Substitutions in a nanobody against a Roadblock/LC7 domain-containing protein

The target is a Roadblock/LC7 domain-containing protein from a Nitrosopumilaceae archaeon: MSELISYNTFGKFFDQVLGLDESIRFVAIHDGSFKAKYQNGVEGYFKEEEIKLSLSEAHNRWDSRKMLSFRIGEPKFAMAQYGKINRITIPLGSEGIILVTTELDADIERIVEGIIYARSKFFQTK

The starting nanobody, numbered sequentially along its chain, is: QVQLQESGGGLVQAGGSLRLSCAASGSTSSIDEYGWYRQAPGKEREFVATILSEGFTNYADSVKGRFTISRDNAKNTVYLQMNSLKPEDTAVYYCAVIFYGVFSPNDADDYWGQGTQVTVSS

Predicted structure:
Amino acid sequence: MSELISYNTFGKFFDQVLGLDESIRFVAIHDGSFKAKYQNGVEGYFKEEEIKLSLSEAHNRWDSRKMLSFRIGEPKFAMAQYGKINRITIPLGSEGIILVTTELDADIERIVEGIIYARSKFFQTK
Amino acid sequence: QVQLQESGGGLVQAGGSLRLSCAASGSTSSIDEYGWYRQAPGKEREFVATILSEGFTNYADSVKGRFTISRDNAKNTVYLQMNSLKPEDTAVYYCAVIFYGVFSPNDADDYWGQGTQVTVSS
């Protein structure tokens, strides 16, 4: 057990997100650097390099979603369901992205609301 | 290994201002988070402010609106602008940096400077 005196912004955020529901498998942030955490007892399907590439590609897709903002507002989240998991992406500031994966039967709307709340708590803008 | 050196402390009257600096040297290529902490005599070290490499900030409630954290990535330096200083702000101020583990952010490593004294007289 590590005892940090420091304010551990990412650790606090990841623990809050993983604590939202047991169906959450994994949370990551890509914002110039890569940080991630698995839910207790969860083994990932991908190597670290594959996760990083996937997040980089998610940034590109997010830029495409923003192109519709002038008509329908800023995109708030996206979700893709795969055969084994759900993959949720949520923006973090202007350049970052939060990635969360869940079990197939997860309550997506409740989880997304919880992630957005945690984002506002730990990543305050000016 | 990273080394941190604080500067800018001193004696100031209540209502005054100081600007602290913290220069990081050594293995600085990807510092994830800078923070300022303080410790008054007989008290535990407490959080003051933090700034992420992306510019997100957090502040302790006792300093919001009075203190501003900022950073210069090119110089690996973080600053704390302290305005409207009060006697209760008197403390040794410490700079810290955090390196997060990729899959274990709660097992992050922190590194601390030696501190700089700030004394606010009434």

All structures and changes in binding here are computational predictions, unconfirmed by measurement.

1. Is the L52T variant predicted to bind better or worse than the template, meaning the best design so far? Worse. L52, in CDR2, rests against target T9, F10 and F123, and with threonine the nanobody has no reliable modelled placement. A shorter, more polar side chain probably covers this aromatic patch poorly, and L52 stays.

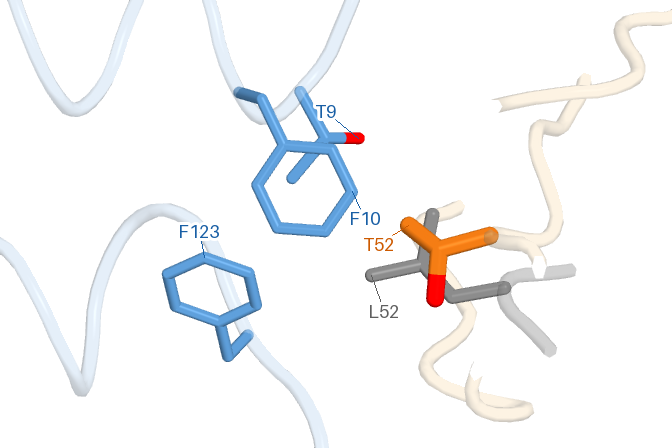
L52T is shown near target T9, F10 and F123, with the old side chain gray, the new one orange and target residues blue. Throughout, dashed lines are the polar contacts of just the one model drawn; only those that persist from model to model count as bonds in the text.

2. Is the S104N variant expected to keep, gain or lose binding? It is likely to gain, and becomes the template. Serine at this CDR3 position only grazes target A36, and asparagine grazes A36 and K37. Elsewhere, binder N58 loses its hydrogen bond to target Q124, and binder F103 and D110 lose some packing, so the contacts do not explain the gain.

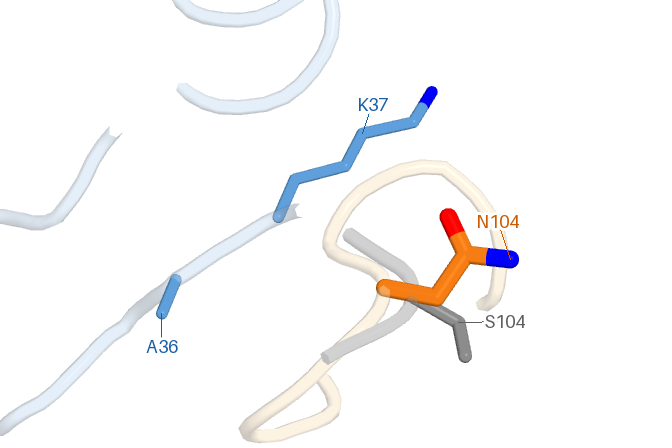
S104N is shown beside target A36 and K37.

3. Do T57P and F103R together make the nanobody stickier in the model? No, far less sticky, and both are discarded. In the template, T57 in CDR2 forms a backbone hydrogen bond with target Q124, while F103 in CDR3 lies against target F34, A36, Y38 and E48. The variant's position on the target is uncertain. Proline lacks a backbone NH, and arginine brings charge to a largely hydrophobic site, so either could be responsible.

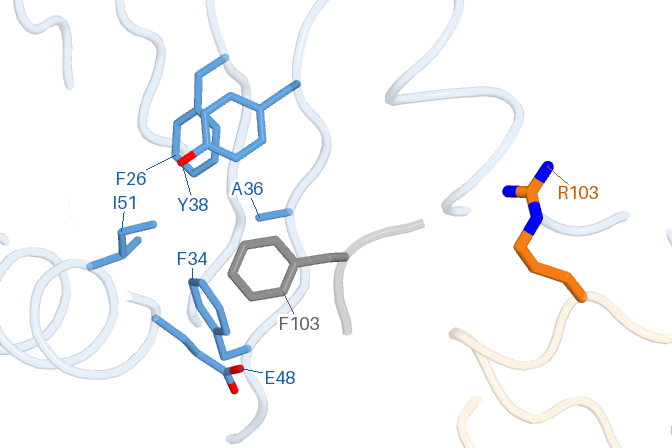
F103R, laid onto the template's pose, is shown with target F26, F34, A36, Y38, E48 and I51.

4. Would E33L be expected to raise or lower binding? Lower it, and sharply. E33, in CDR1, hydrogen-bonds to both the backbone and side chain of target T9. Leucine's side chain can make no such bonds, and no convincing complex emerges. The glutamate appears to be a polar anchor and is retained.

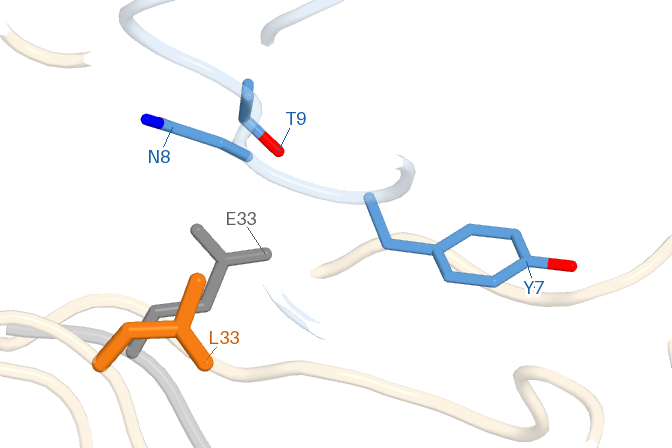
E33L is shown with target Y7, N8 and T9.

5. Is predicted binding diminished in the I98S variant? Yes, greatly. I98, at the base of CDR3, packs against target S6, and the serine variant finds no dependable binding position. Isoleucine's bulk may fill space against the target's N-terminal loop or brace CDR3 itself. The template keeps I98.

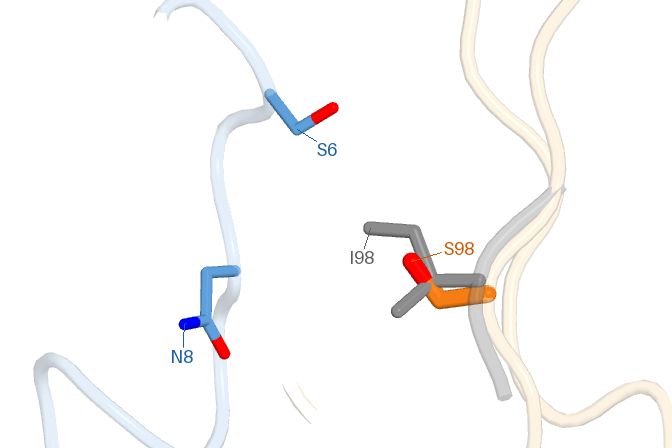
I98S, laid onto the template's pose, is shown with target S6 and N8.

6. Is the variant with F56I and F103S predicted to bind better or worse? Much worse, so neither is kept. F56, in CDR2, covers target L92, G93, F123 and T125, while F103 occupies the site around target F34 and Y38. With both rings gone, the model cannot settle on a complex. Lost packing is a plausible cause, though the two effects cannot be separated.

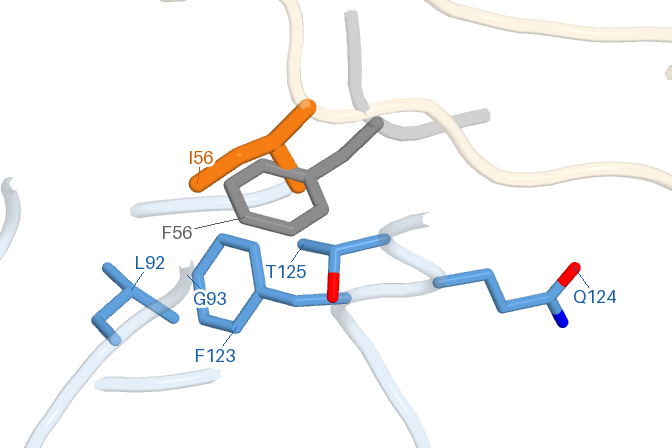
F56I is shown with target L92, G93, F123, Q124 and T125.

7. Should F56L with N106D keep, gain or lose binding? It is likely to lose a great deal, and the template stands. N106, in CDR3, hydrogen-bonds to target D15 and K37, and aspartate would put a negative charge near the acidic D15. Leucine, meanwhile, lacks the flat face that F56 offers target L92 and F123. Either might explain why the variant has no trustworthy placement.

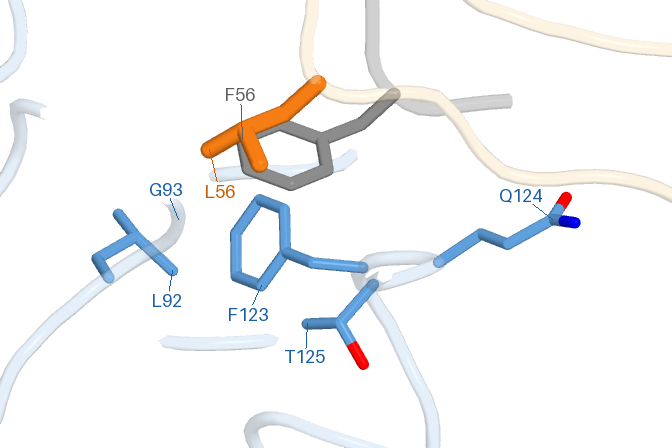
F56L is shown with target L92, G93, F123, Q124 and T125.

8. Do T57H and A108S make for a stickier nanobody? Yes, by prediction, and both enter the template. H57 preserves the backbone bond to target Q124 and adds packing against T125 and K126 in the target's C-terminal tail. In CDR3, A108 has no consistent contact, whereas serine hydrogen-bonds to target N8. Either addition, or both, could supply the gain.

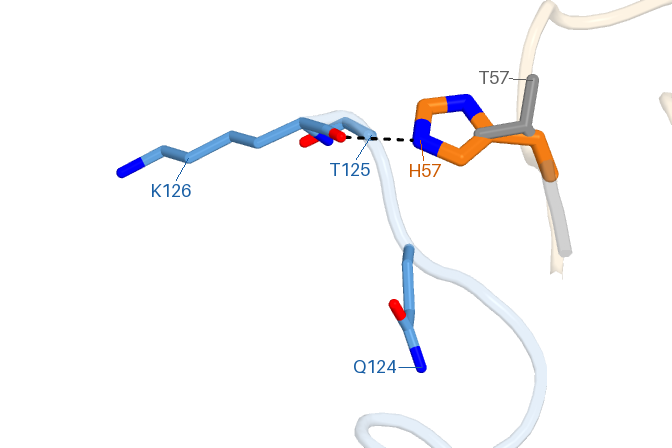
T57H is shown with target Q124, T125 and K126.

9. Would N106K be expected to raise or lower binding? Lower it, most likely. Asparagine packs against target G11 and hydrogen-bonds to D15 and K37, and lysine trades these for a salt bridge with D15. Binder N104 gains a backbone bond to target A36, but binder P105 and S108 lose their bonds to target N8. The charge pair seems not to repay the losses, and N106 stays.

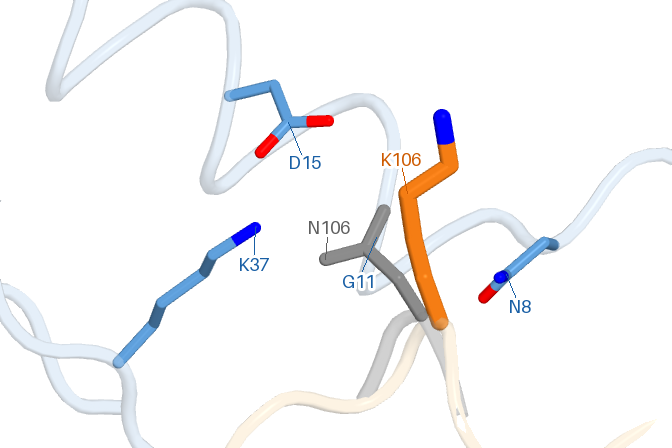
N106K is shown with target N8, G11, D15 and K37.

10. Is modelled binding diminished in the F56Y variant? No, it is about the same, and the template is unchanged. Tyrosine keeps phenylalanine's packing against target L92, F123 and T125 and also reaches Q124. The shared ring probably does the work, with the hydroxyl merely tolerated.

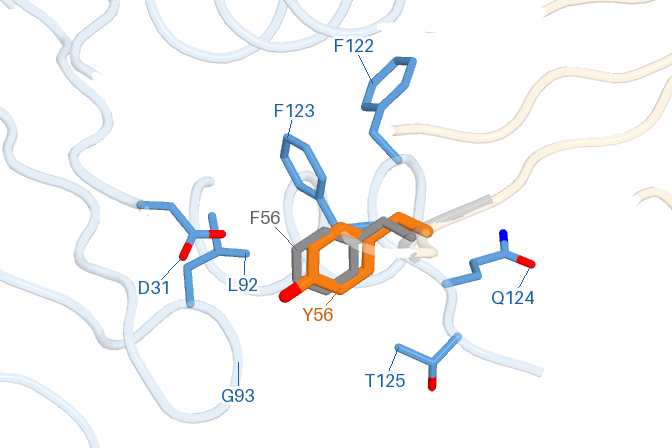
F56Y is shown with target D31, L92, G93, F122, F123, Q124 and T125.

11. Is the E54S variant predicted to bind better or worse? Neither, so E54 remains. This CDR2 glutamate presses against target D31 despite their like charges. Serine hydrogen-bonds to D31 instead, and binder N58 gains packing against target F122. The exchange looks favorable, but the repulsion may cost little, or its relief may be offset by lost packing at D31.

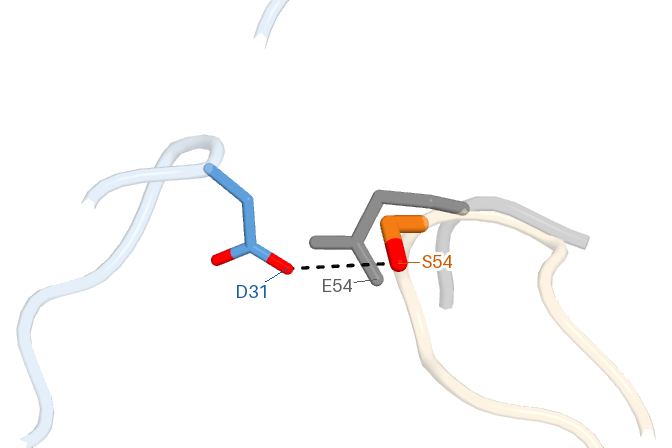
E54S is shown beside target D31.

12. Is the Y100M variant expected to keep, gain or lose binding? It is likely to gain, and becomes the template. Y100, in CDR3, packs against target N8, F10 and K35 and hydrogen-bonds to the backbone of T9 and F10. Methionine keeps only the packing. Binder E54 gains contacts with target F10 and S33, and binder I98 with target N8, while binder N106 and S108 lose bonds to target K37 and N8, respectively. A slimmer, flexible side chain may let its neighbors seat better.

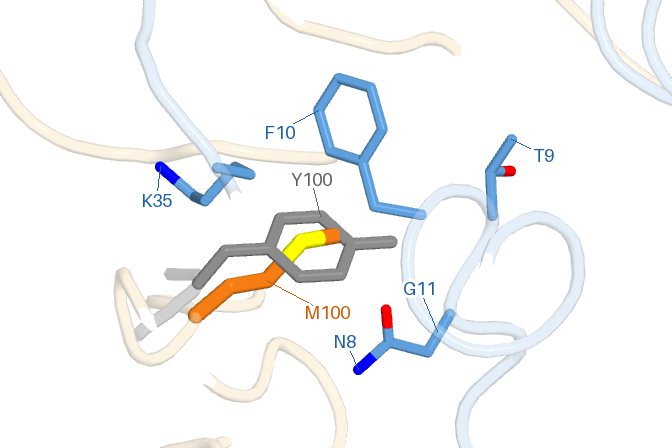
Y100M is shown with target N8, T9, F10, G11 and K35.

13. Do E54S, F56Y, V102T and N106W together make the nanobody stickier? Yes, the model finds it stickier, and all four are carried forward. W106 keeps asparagine's contacts with target G11 and D15, adds packing against N8, K12 and D15, and hydrogen-bonds to the G11 backbone. T102, in CDR3, matches valine's packing against target F34 and backbone bond with A36. S54 only brushes target D31 and K126, giving up the F10 and S33 contacts, and Y56 trades target T125 for Q124 and K126. Tryptophan's broad coverage is a plausible contributor, especially as E54S and F56Y were each neutral earlier, but no variant isolates it.

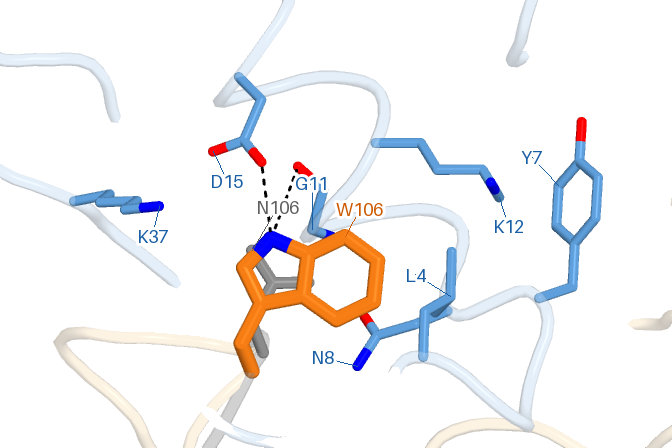
N106W is shown with target L4, Y7, N8, G11, K12, D15 and K37.

14. Would Y56F with M100Y be expected to raise or lower binding? Lower it considerably, so the template stands. F56 still packs against target L92, F123 and Q124, touching T125 instead of K126. Y100 regains its bonds to the backbone of target T9 and F10 but lacks M100's backbone bond to target K35. Binder F103 also loses target F26, and binder N104 its backbone bond with target A36, despite some gains elsewhere. Variants 10 and 12 point toward position 100 as the cause, although this pair cannot prove it.

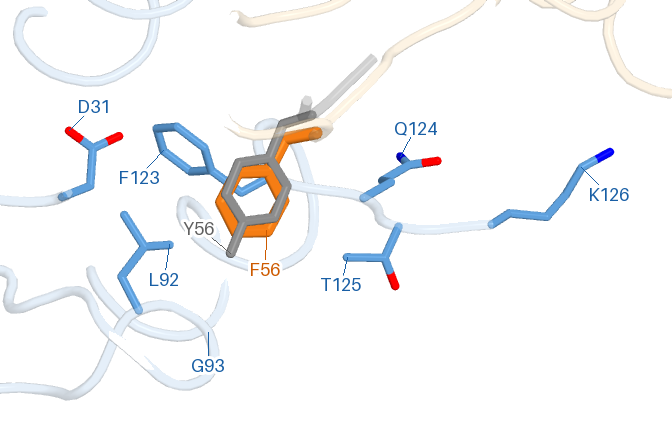
Y56F is shown with target D31, L92, G93, F123, Q124, T125 and K126.

15. Is predicted binding diminished in the N58D variant? Yes, and N58 stays. This CDR2 asparagine packs against target Y7 and hydrogen-bonds to the backbone of F122, whereas aspartate makes only glancing contact with target Y7 and K121. Aspartate cannot donate a side-chain hydrogen bond to a backbone carbonyl, which may account for the drop.

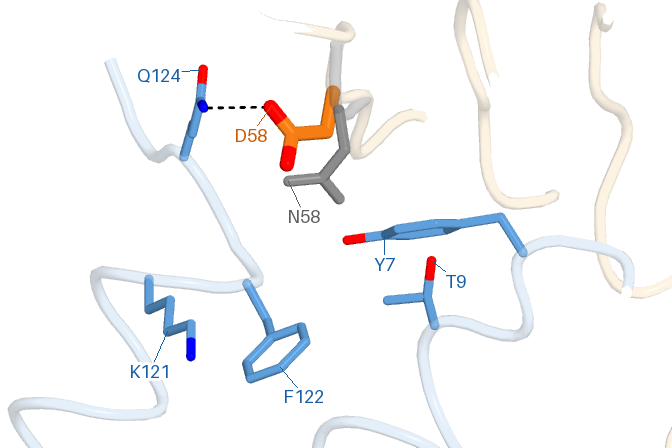
N58D is shown with target Y7, T9, K121, F122 and Q124.

The best design is variant 13, which carries E54S, F56Y, T57H, Y100M, V102T, S104N, N106W and A108S. It has a confidently modelled interface and is predicted to bind far better than the starting nanobody: QVQLQESGGGLVQAGGSLRLSCAASGSTSSIDEYGWYRQAPGKEREFVATILSSGYHNYADSVKGRFTISRDNAKNTVYLQMNSLKPEDTAVYYCAVIFMGTFNPWDSDDYWGQGTQVTVSS

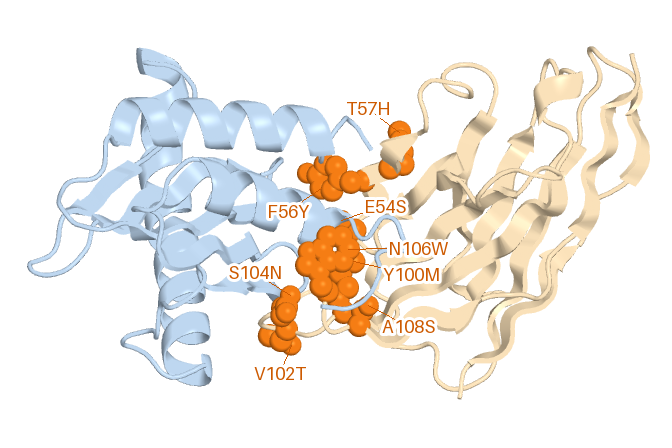
The final complex shows the target in pale blue and the nanobody in pale orange, with side chains that differ from the start as orange spheres.

Against the target's N-terminal stretch from S6 to F10, the predictions favor binder E33 as a hydrogen-bond partner for T9, hydrophobic bulk at L52 and I98, and methionine over tyrosine at 100. Near the target's C-terminal end, they favor an aromatic ring at binder position 56 and a neutral amide at 58. The best design also sets binder F103 against target F34 and Y38, W106 against target G11 and D15, and H57 against the tail, though these residues are tested only in combinations. Binder position 54 accepts either glutamate or serine. The predictions argue against small polar residues at 52 or 98, leucine at 33, aspartate at 58 and lysine at 106, and, less certainly, against proline at 57, aspartate at 106 or removing the rings at 56 and 103.